# A two-helix minibinder against a DUF1653 protein

An arginine set among the leucines and isoleucine of a mostly hydrophobic sheet marks this site on a DUF1653 domain-containing protein from Candidatus Saccharibacteria. Every structure and outcome here is a computed view of the interface, not an experimental finding.

Target sequence: MEEKEFVHNPRYKTRGIYHHFEGESYLLIDTAINNDTGEREVVYLALYDDLQLHVRSYEKFFEELDPVKYPDAKQKYRFELLDVSDFDYNVFKKQPSHKYQYVGLLFND

Starting binder, 63 residues: MTKYEKLKIARREAFKGLKIALNDFFKYKKQGSPLAEYAGRLISKYIDDLIYLTGKIQEELAK

Structure prediction before any mutation:
């Protein structure tokens, strides 16, 4: 898929968290071209179990659910972006509360 | 403990932190609390940690 053919996608958010219609959540990391097929794929991390990396075609990741196949689904899209954009207050603001401090276990080994 | 095992633990902790921060963010946002800002910054930090640690784990697996 070439850039000039790439459709504008307002639902794309790098490092966005998406809710899959079956209940699990995923972290979108990036996209890449599959050199064997020529198709763009989404690279994303499962936010459950063993935190595995997955890929899926870009089109399928962003598709609307087929209401015939999924009549009981409670969302329009296969993956719905969690709206956390309202908290985009400069990353240099004050530190979070101390109850989040175990994030600092980043490792120097 | 191996470096691989340490990295896996660190990523699990970042994931736990992300879950807490997400819950807190939406709770505080609903309340109109300025604490939503703190939770939001932590969400961004944990996402960065998850991406970084995933890459480091893959490096260790390749050894």
């Amino acid at each position: 898929m070439e850039e000039k053919e790439f459709v504008h996608n307002p639902r794309y958010k790098t490092r966005g968290i998406y809710h899959h219609f079956e209940g699990e959540s995923y972290l979108l990391i990036d996209t890449a071209i599959n050199n064997d097929t020529g198709e763009r794929e989404v690279v994303y991390l499962a936010l459950y179990d063993d935190l595995q990396l997955h890929v899926r075609s870009y089109e399928k990741f962003f598709e609307e659910l087929d209401p015939v196949k999924y009549p009981d689904a409670k969302q329009k899209y296969r993956f719905e972006l969690l709206d956390v954009s309202d908290f985009d207050y400069n990353v240099f603001k004050k530190q979070p509360s101390h109850k989040y401090q175990y994030v600092g276990l980043l490792f120097n080994d | 403990m191996t470096k691989y095992e340490k990295l896996k633990i660190a990523r699990r902790e970042a994931f736990k932190g992300l879950k807490i921060a997400l819950n807190d963010f939406f709770k505080y946002k609903k309340q109109g609390s300025p604490l939503a800002e703190y939770a939001g910054r932590l969400i961004s930090k944990y996402i960065d940690d998850l991406i970084y640690l995933t890459g480091k784990i893959q490096e260790e697996l390749a050894k």

At the start, the binder's first helix lies along target Ile17, Leu47 and Leu51 and reaches the loop around Val84. Its second helix covers target Arg15, Leu27 and Leu53, with binder Asp48 forming a salt bridge to that arginine. All changes are in the binder, and each variant is built on the running best.

## The outer faces and the sheet

What I20L does, in the model, is leave binding about as it is. Neither side chain holds a steady contact with the target from this spot on the first helix, so Ile20 stays.

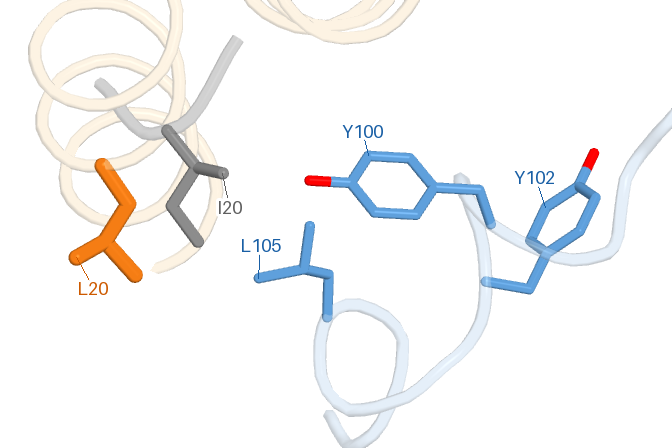
I20L near target Tyr100, Tyr102 and Leu105, with the old side chain gray, the new one orange and the target's residues blue. In every panel, a dashed line is a polar contact in that particular model; the description keeps to bonds found in a majority of the models.

When Y38N is introduced, the predicted complex is about as tight as before. Neither residue at this second-helix position engages the target. The pose shifts and binder Ser44 gains hydrogen bonds to target Arg15, without evident benefit, and the change is dropped.

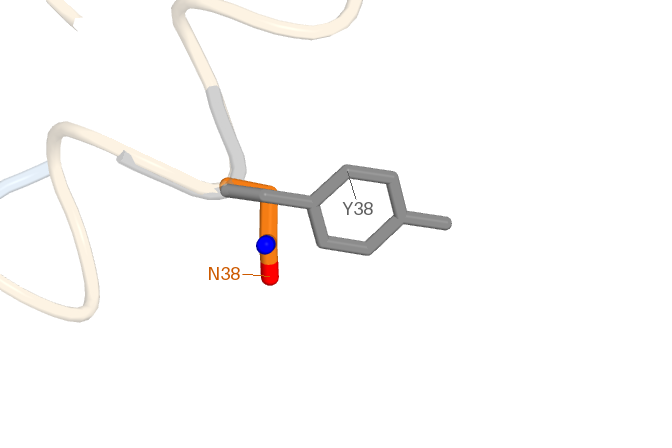
Y38N, with the old binder laid onto the new pose and no target residue close enough to draw.

L50E with T54R likely makes a far looser binder, and no reliable pose emerges. In the running best, binder Leu50 grazes target Leu27, Leu45 and Leu47, while binder Thr54 rests on target Leu53. Charges among these leucines would be costly to strip of water, though the two changes cannot be judged separately.

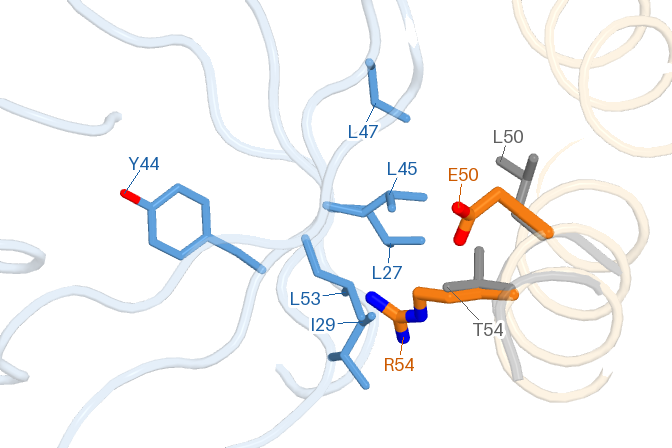
L50E and T54R laid onto the earlier pose, near target Leu27, Leu45, Leu47 and Leu53.

L50F alone sharply reduces predicted binding, again leaving the pose uncertain. Phenylalanine is hydrophobic like the leucine it replaces, so the trouble may be fitting a broad, rigid ring against the target's leucines. Binder Leu50 stays.

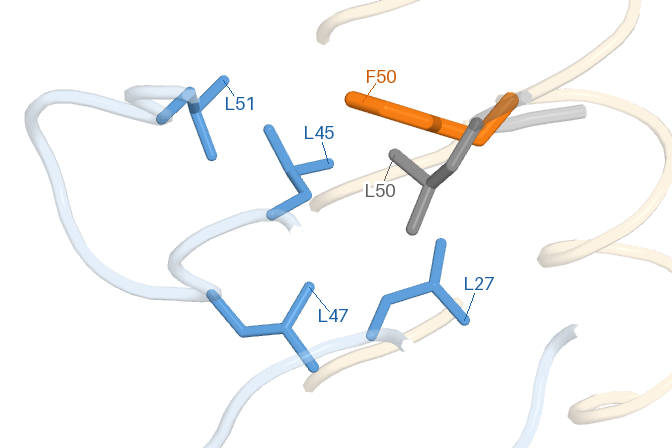
L50F beside target Leu27, Leu45, Leu47 and Leu51.

With L42M, the modelled complex is essentially no tighter or weaker. The pose moves, but neither hydrophobic side chain makes lasting contact from this part of the second helix, and the starting design remains the running best.

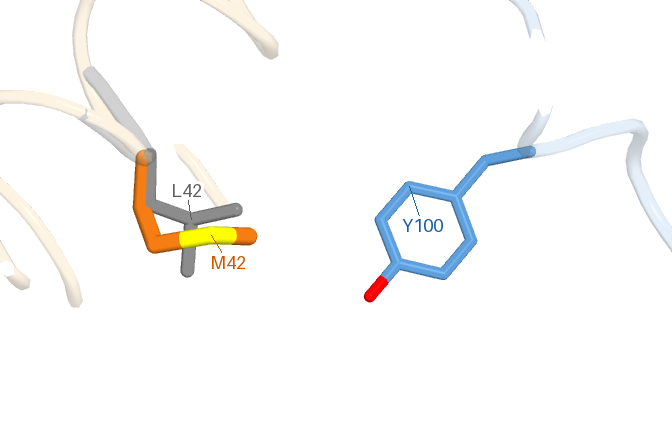
L42M near target Tyr100, with the old binder laid onto the new pose.

## The loop from target Leu47 to Leu51

R11M likely loosens binding. Binder Arg11, on the first helix, lies against target Leu51 and hydrogen-bonds to the backbone of target Asp50 and Leu51. Methionine keeps the Leu51 contact and adds target Leu45, but that apparently does not repay the lost hydrogen bonds, and it is not kept.

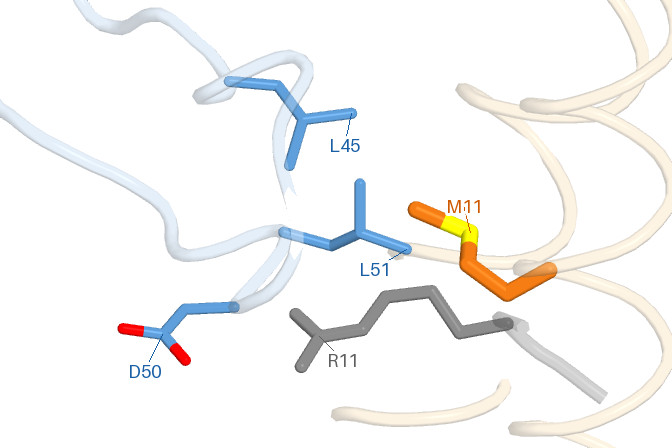
R11M with target Leu45, Asp50 and Leu51.

What F15N does is boost predicted binding, giving a new running best. One helical turn along, binder Phe15 sits against target Leu47 and Leu51. Asparagine retains both contacts and adds a hydrogen bond to the Leu47 backbone, which plausibly suits a loop offering both greasy side chains and exposed peptide groups. As the pose shifts, binder Glu37 meets target Phe92, and binder Arg12 loses its bond to the backbone of target Asp49.

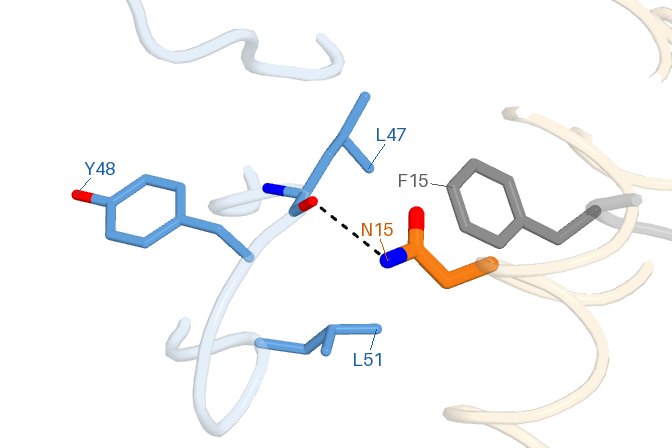
F15N with target Leu47, Tyr48 and Leu51.

When R12E and I51F are introduced, the computed complex is much weaker, and both are discarded. Binder position 12 has no steady contact before or after. Binder Ile51 fits against target Arg15 and Leu27, whereas phenylalanine meets target Ile29 instead. The binder shifts, losing its contacts from Arg11 to target Asp50, Leu18 to target Leu47 and Lys29 to target Asp86. The ring may be dislodging it, but neither change is tested alone.

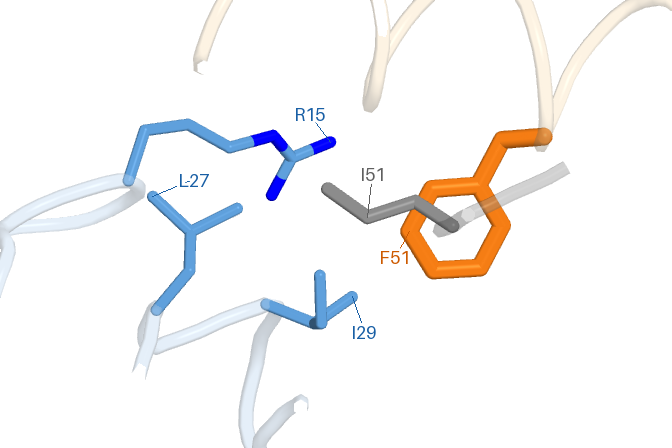
I51F with target Arg15, Leu27 and Ile29.

## The side facing target Phe92

Y38Q likely makes the binder neither tighter nor looser. Binder Tyr38 now brushes target Tyr100, and glutamine gives that up. Binder Lys6, Ala10 and Arg12 gain contacts with target Leu105, Tyr102 and Asp50 respectively, with no clear net effect, so tyrosine stays.

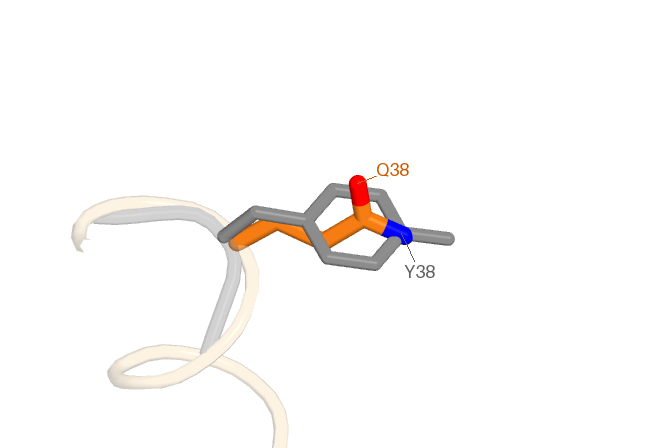
Y38Q, with the old binder laid onto the new pose and no target residue within drawing range.

G40A and R41L together greatly reduce predicted binding, and the binder cannot be placed with confidence. On the second helix, binder Gly40 just reaches target Phe87 and binder Arg41 lies against target Phe92. An added methyl or a branched leucine could crowd these rings, but which matters is unresolved.

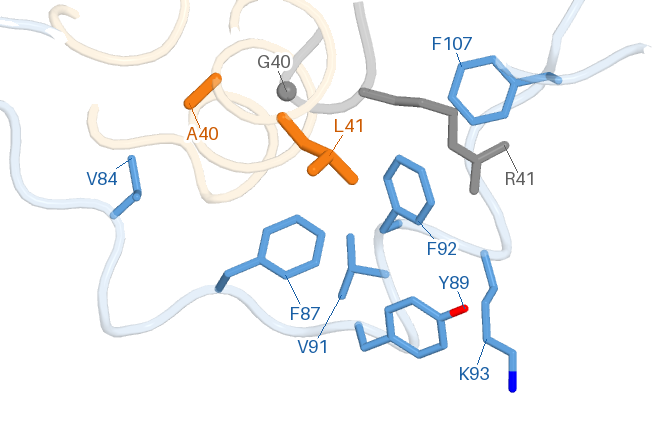
G40A and R41L near target Val84, Phe87, Tyr89 and Phe92.

When R11Q and R41M are introduced, the predicted complex is tighter, and the pair joins F15N in the running best. Binder Gln11 keeps the contact with target Leu51 but not arginine's backbone bonds; in the shifted pose, binder Lys8 bonds to the target's Asp50 backbone instead. Binder Met41 leaves target Phe92 and only skims Gln95. These contacts do not readily explain the gain, and neither change can take sole credit.

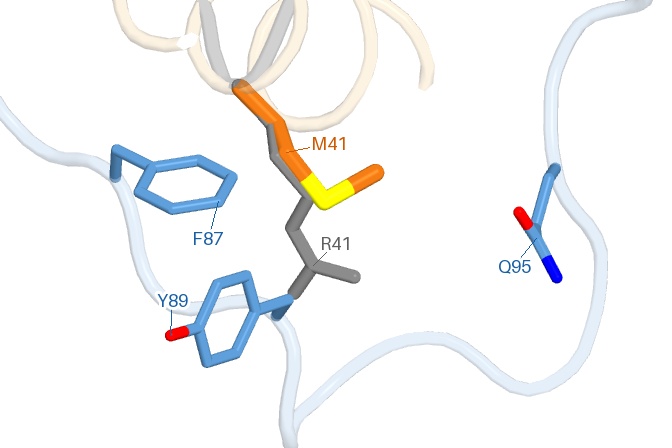
R41M near target Phe87, Tyr89 and Gln95, with the old binder laid onto the new pose.

## The core and its flanks

L50F, tried on this new background, again likely makes a far looser binder, with no dependable pose. Binder Leu50 now sits against target Leu45. The repeated result strengthens the inference that this space suits leucine's size and shape.

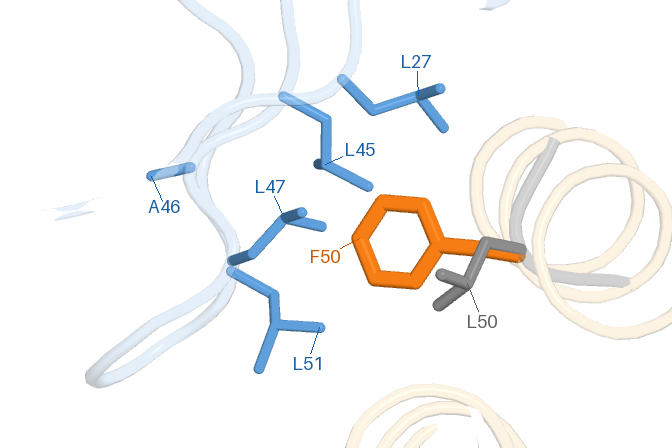
L50F laid onto the earlier pose, near target Leu27, Leu45, Leu47 and Leu51.

L7I with E37M leaves predicted binding roughly where it is and is not adopted. Isoleucine gives up binder Leu7's contact with target Phe107, while methionine only grazes target Phe87 and Phe92, where binder Glu37 rests on Phe92. Both original contacts seem dispensable.

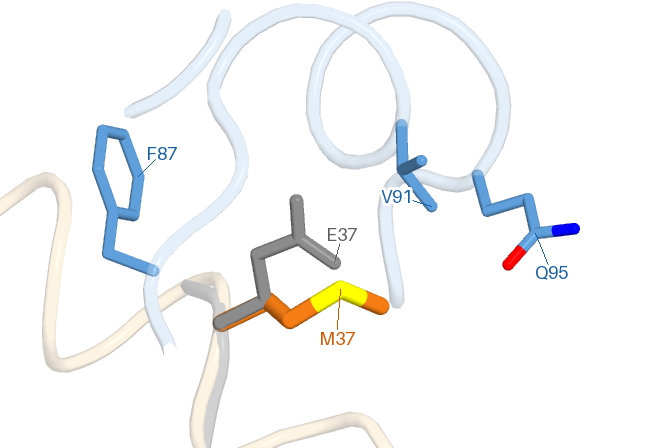
E37M near target Phe87, Val91 and Gln95, with the old binder laid onto the new pose.

With N15A and M41E, the modelled complex is weaker, so neither is kept. Binder Ala15 cannot make asparagine's hydrogen bond and scarcely reaches target Leu47 and Leu51. Binder Glu41 trades a faint Gln95 contact for packing on target Phe92, and the shifted pose breaks the salt bridge now linking binder Lys29 to target Asp83. The loss fits a role for Asn15 without isolating it.

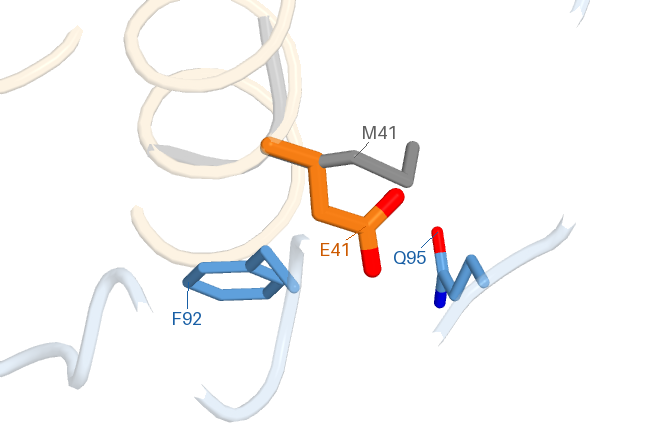
M41E near target Phe92 and Gln95, with the old binder laid onto the new pose.

K19Y likely makes little difference to affinity. Like binder Lys19, tyrosine hydrogen-bonds to the backbone of target Leu47, and it also packs against that residue. The pose moves and binder Lys29 loses target Asp83, perhaps cancelling any gain. Lysine stays.

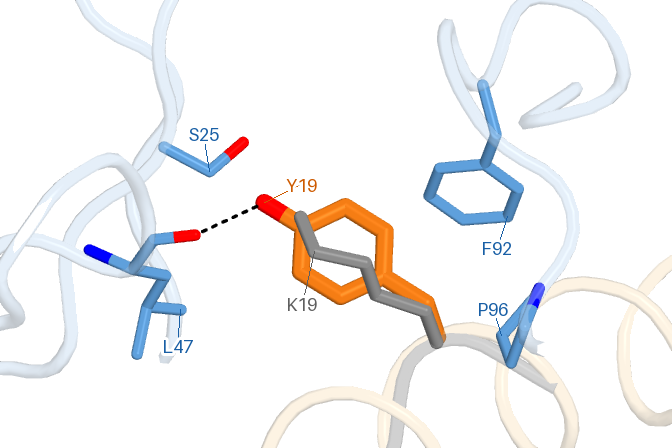
K19Y near target Ser25, Leu47, Phe92 and Pro96, with the old binder laid onto the new pose.

What Y38V and D48Q do is cut predicted binding severely, leaving no credible pose. Binder Tyr38 has no steady contact, whereas binder Asp48 forms the salt bridge to target Arg15, which neutral glutamine cannot. That loss is the likelier cause, since position 38 tolerates asparagine and glutamine, although valine could also unsettle the helix.

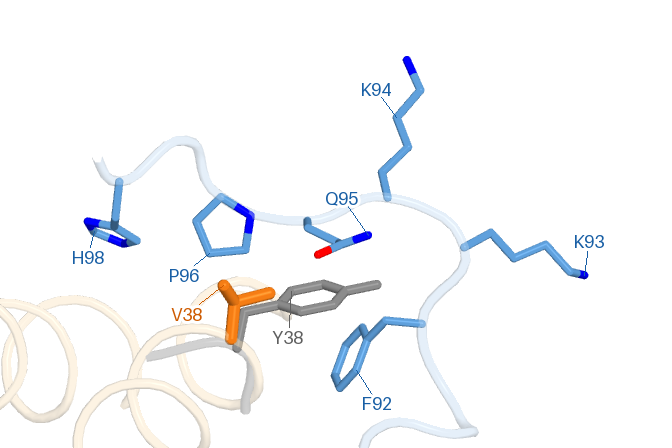
Y38V laid onto the earlier pose, near target Phe92, Gln95, Pro96 and His98.

## Between the sheet and the helix bearing target Tyr102

When Q11F and A14L are introduced, the computed complex is weaker, and both are dropped. Binder Phe11 adds target Leu45 to glutamine's Leu51 contact, and binder Leu14 reaches target Tyr102, which alanine does not. Other contacts appear as the pose shifts, including a salt bridge from binder Arg12 to target Asp49. However, binder Lys8 and Asn15 lose their bonds to the target backbone, suggesting that the added bulk displaces useful polar contacts.

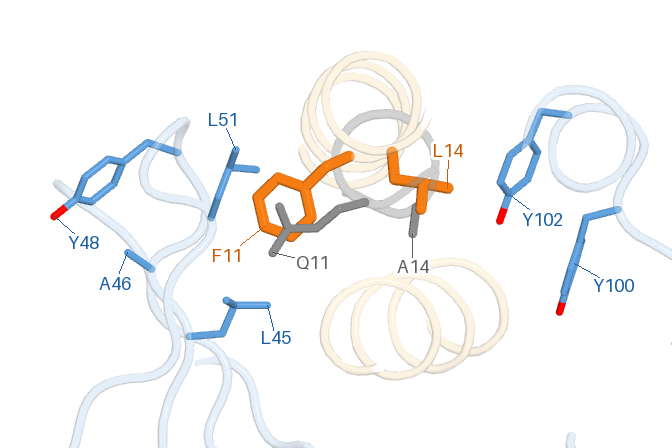
Q11F and A14L with target Leu45, Tyr48, Leu51 and Tyr102.

L18K likely makes a much looser binder, with no settled pose. Binder Leu18 lies against target Leu47, and lysine would probably bury a charge on this hydrophobic patch. Leucine stays.

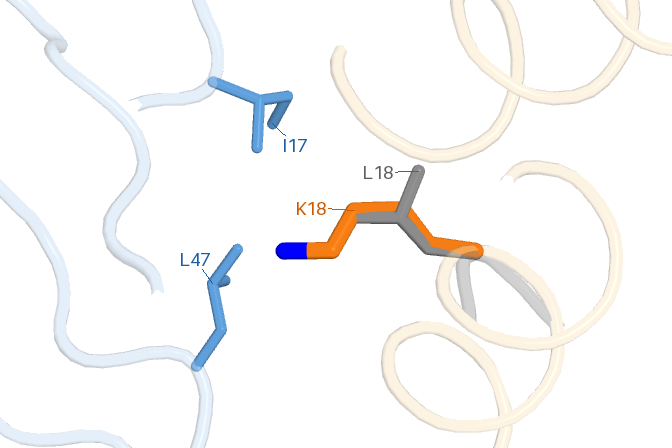
L18K laid onto the earlier pose, beside target Ile17 and Leu47.

Y52F boosts predicted binding and is kept. Binder Tyr52, on the second helix, has no steady contact, but phenylalanine nestles against target His98, Tyr102 and Leu106. Removing the hydroxyl presumably makes the ring easier to bury. In the shifted pose, binder Lys6, Met41 and Lys56 also meet target Leu105, Phe92 and Leu106 respectively.

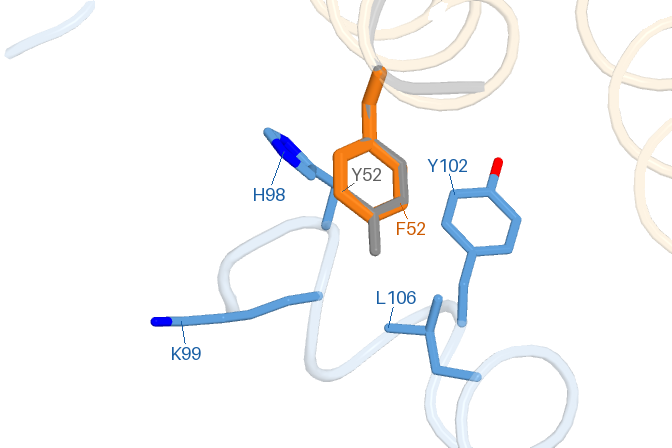
Y52F with target His98, Lys99, Tyr102 and Leu106, the old binder laid onto the new pose.

## What the target wants

The best design carries R11Q, F15N, R41M and Y52F. It is predicted to bind far better than the start, with a confidently modelled interface.

Final binder: MTKYEKLKIAQREANKGLKIALNDFFKYKKQGSPLAEYAGMLISKYIDDLIFLTGKIQEELAK

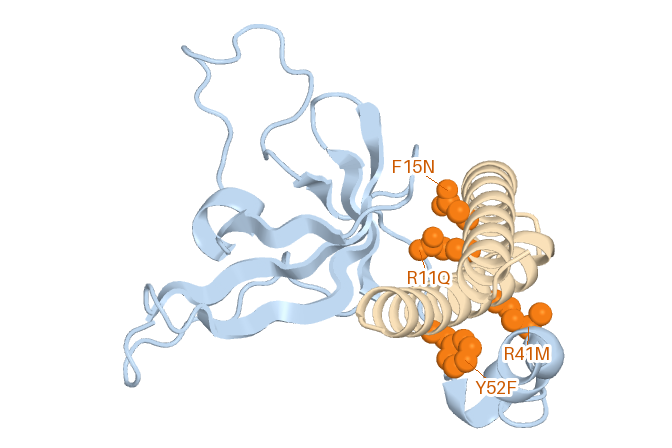
The final complex, target pale blue and binder pale orange, with side chains that differ from the start as orange spheres.

The predictions favor an aliphatic core, with binder Leu18, Leu22, Ile47, Leu50 and Ile51 covering target Ile17, Leu27, Leu45 and Leu47. They disfavor a charge at binder position 18 and phenylalanine at 50. Paired changes also caution against charges at binder positions 50 and 54, a ring at 51, enlarging Gly40, and losing Asp48 opposite target Arg15.

Along the target's Leu47 to Leu51 loop, the predictions favor polar side chains that can reach the backbone, notably binder Asn15, supported by Lys8 and Lys19. Binder position 11 fares better with arginine or glutamine, the latter alongside Met41, than with hydrophobic replacements. Aromatic rings suit the flanks, with binder Phe25 and Phe26 on target Val84, and Phe52, without a hydroxyl, against the helix bearing target Tyr102.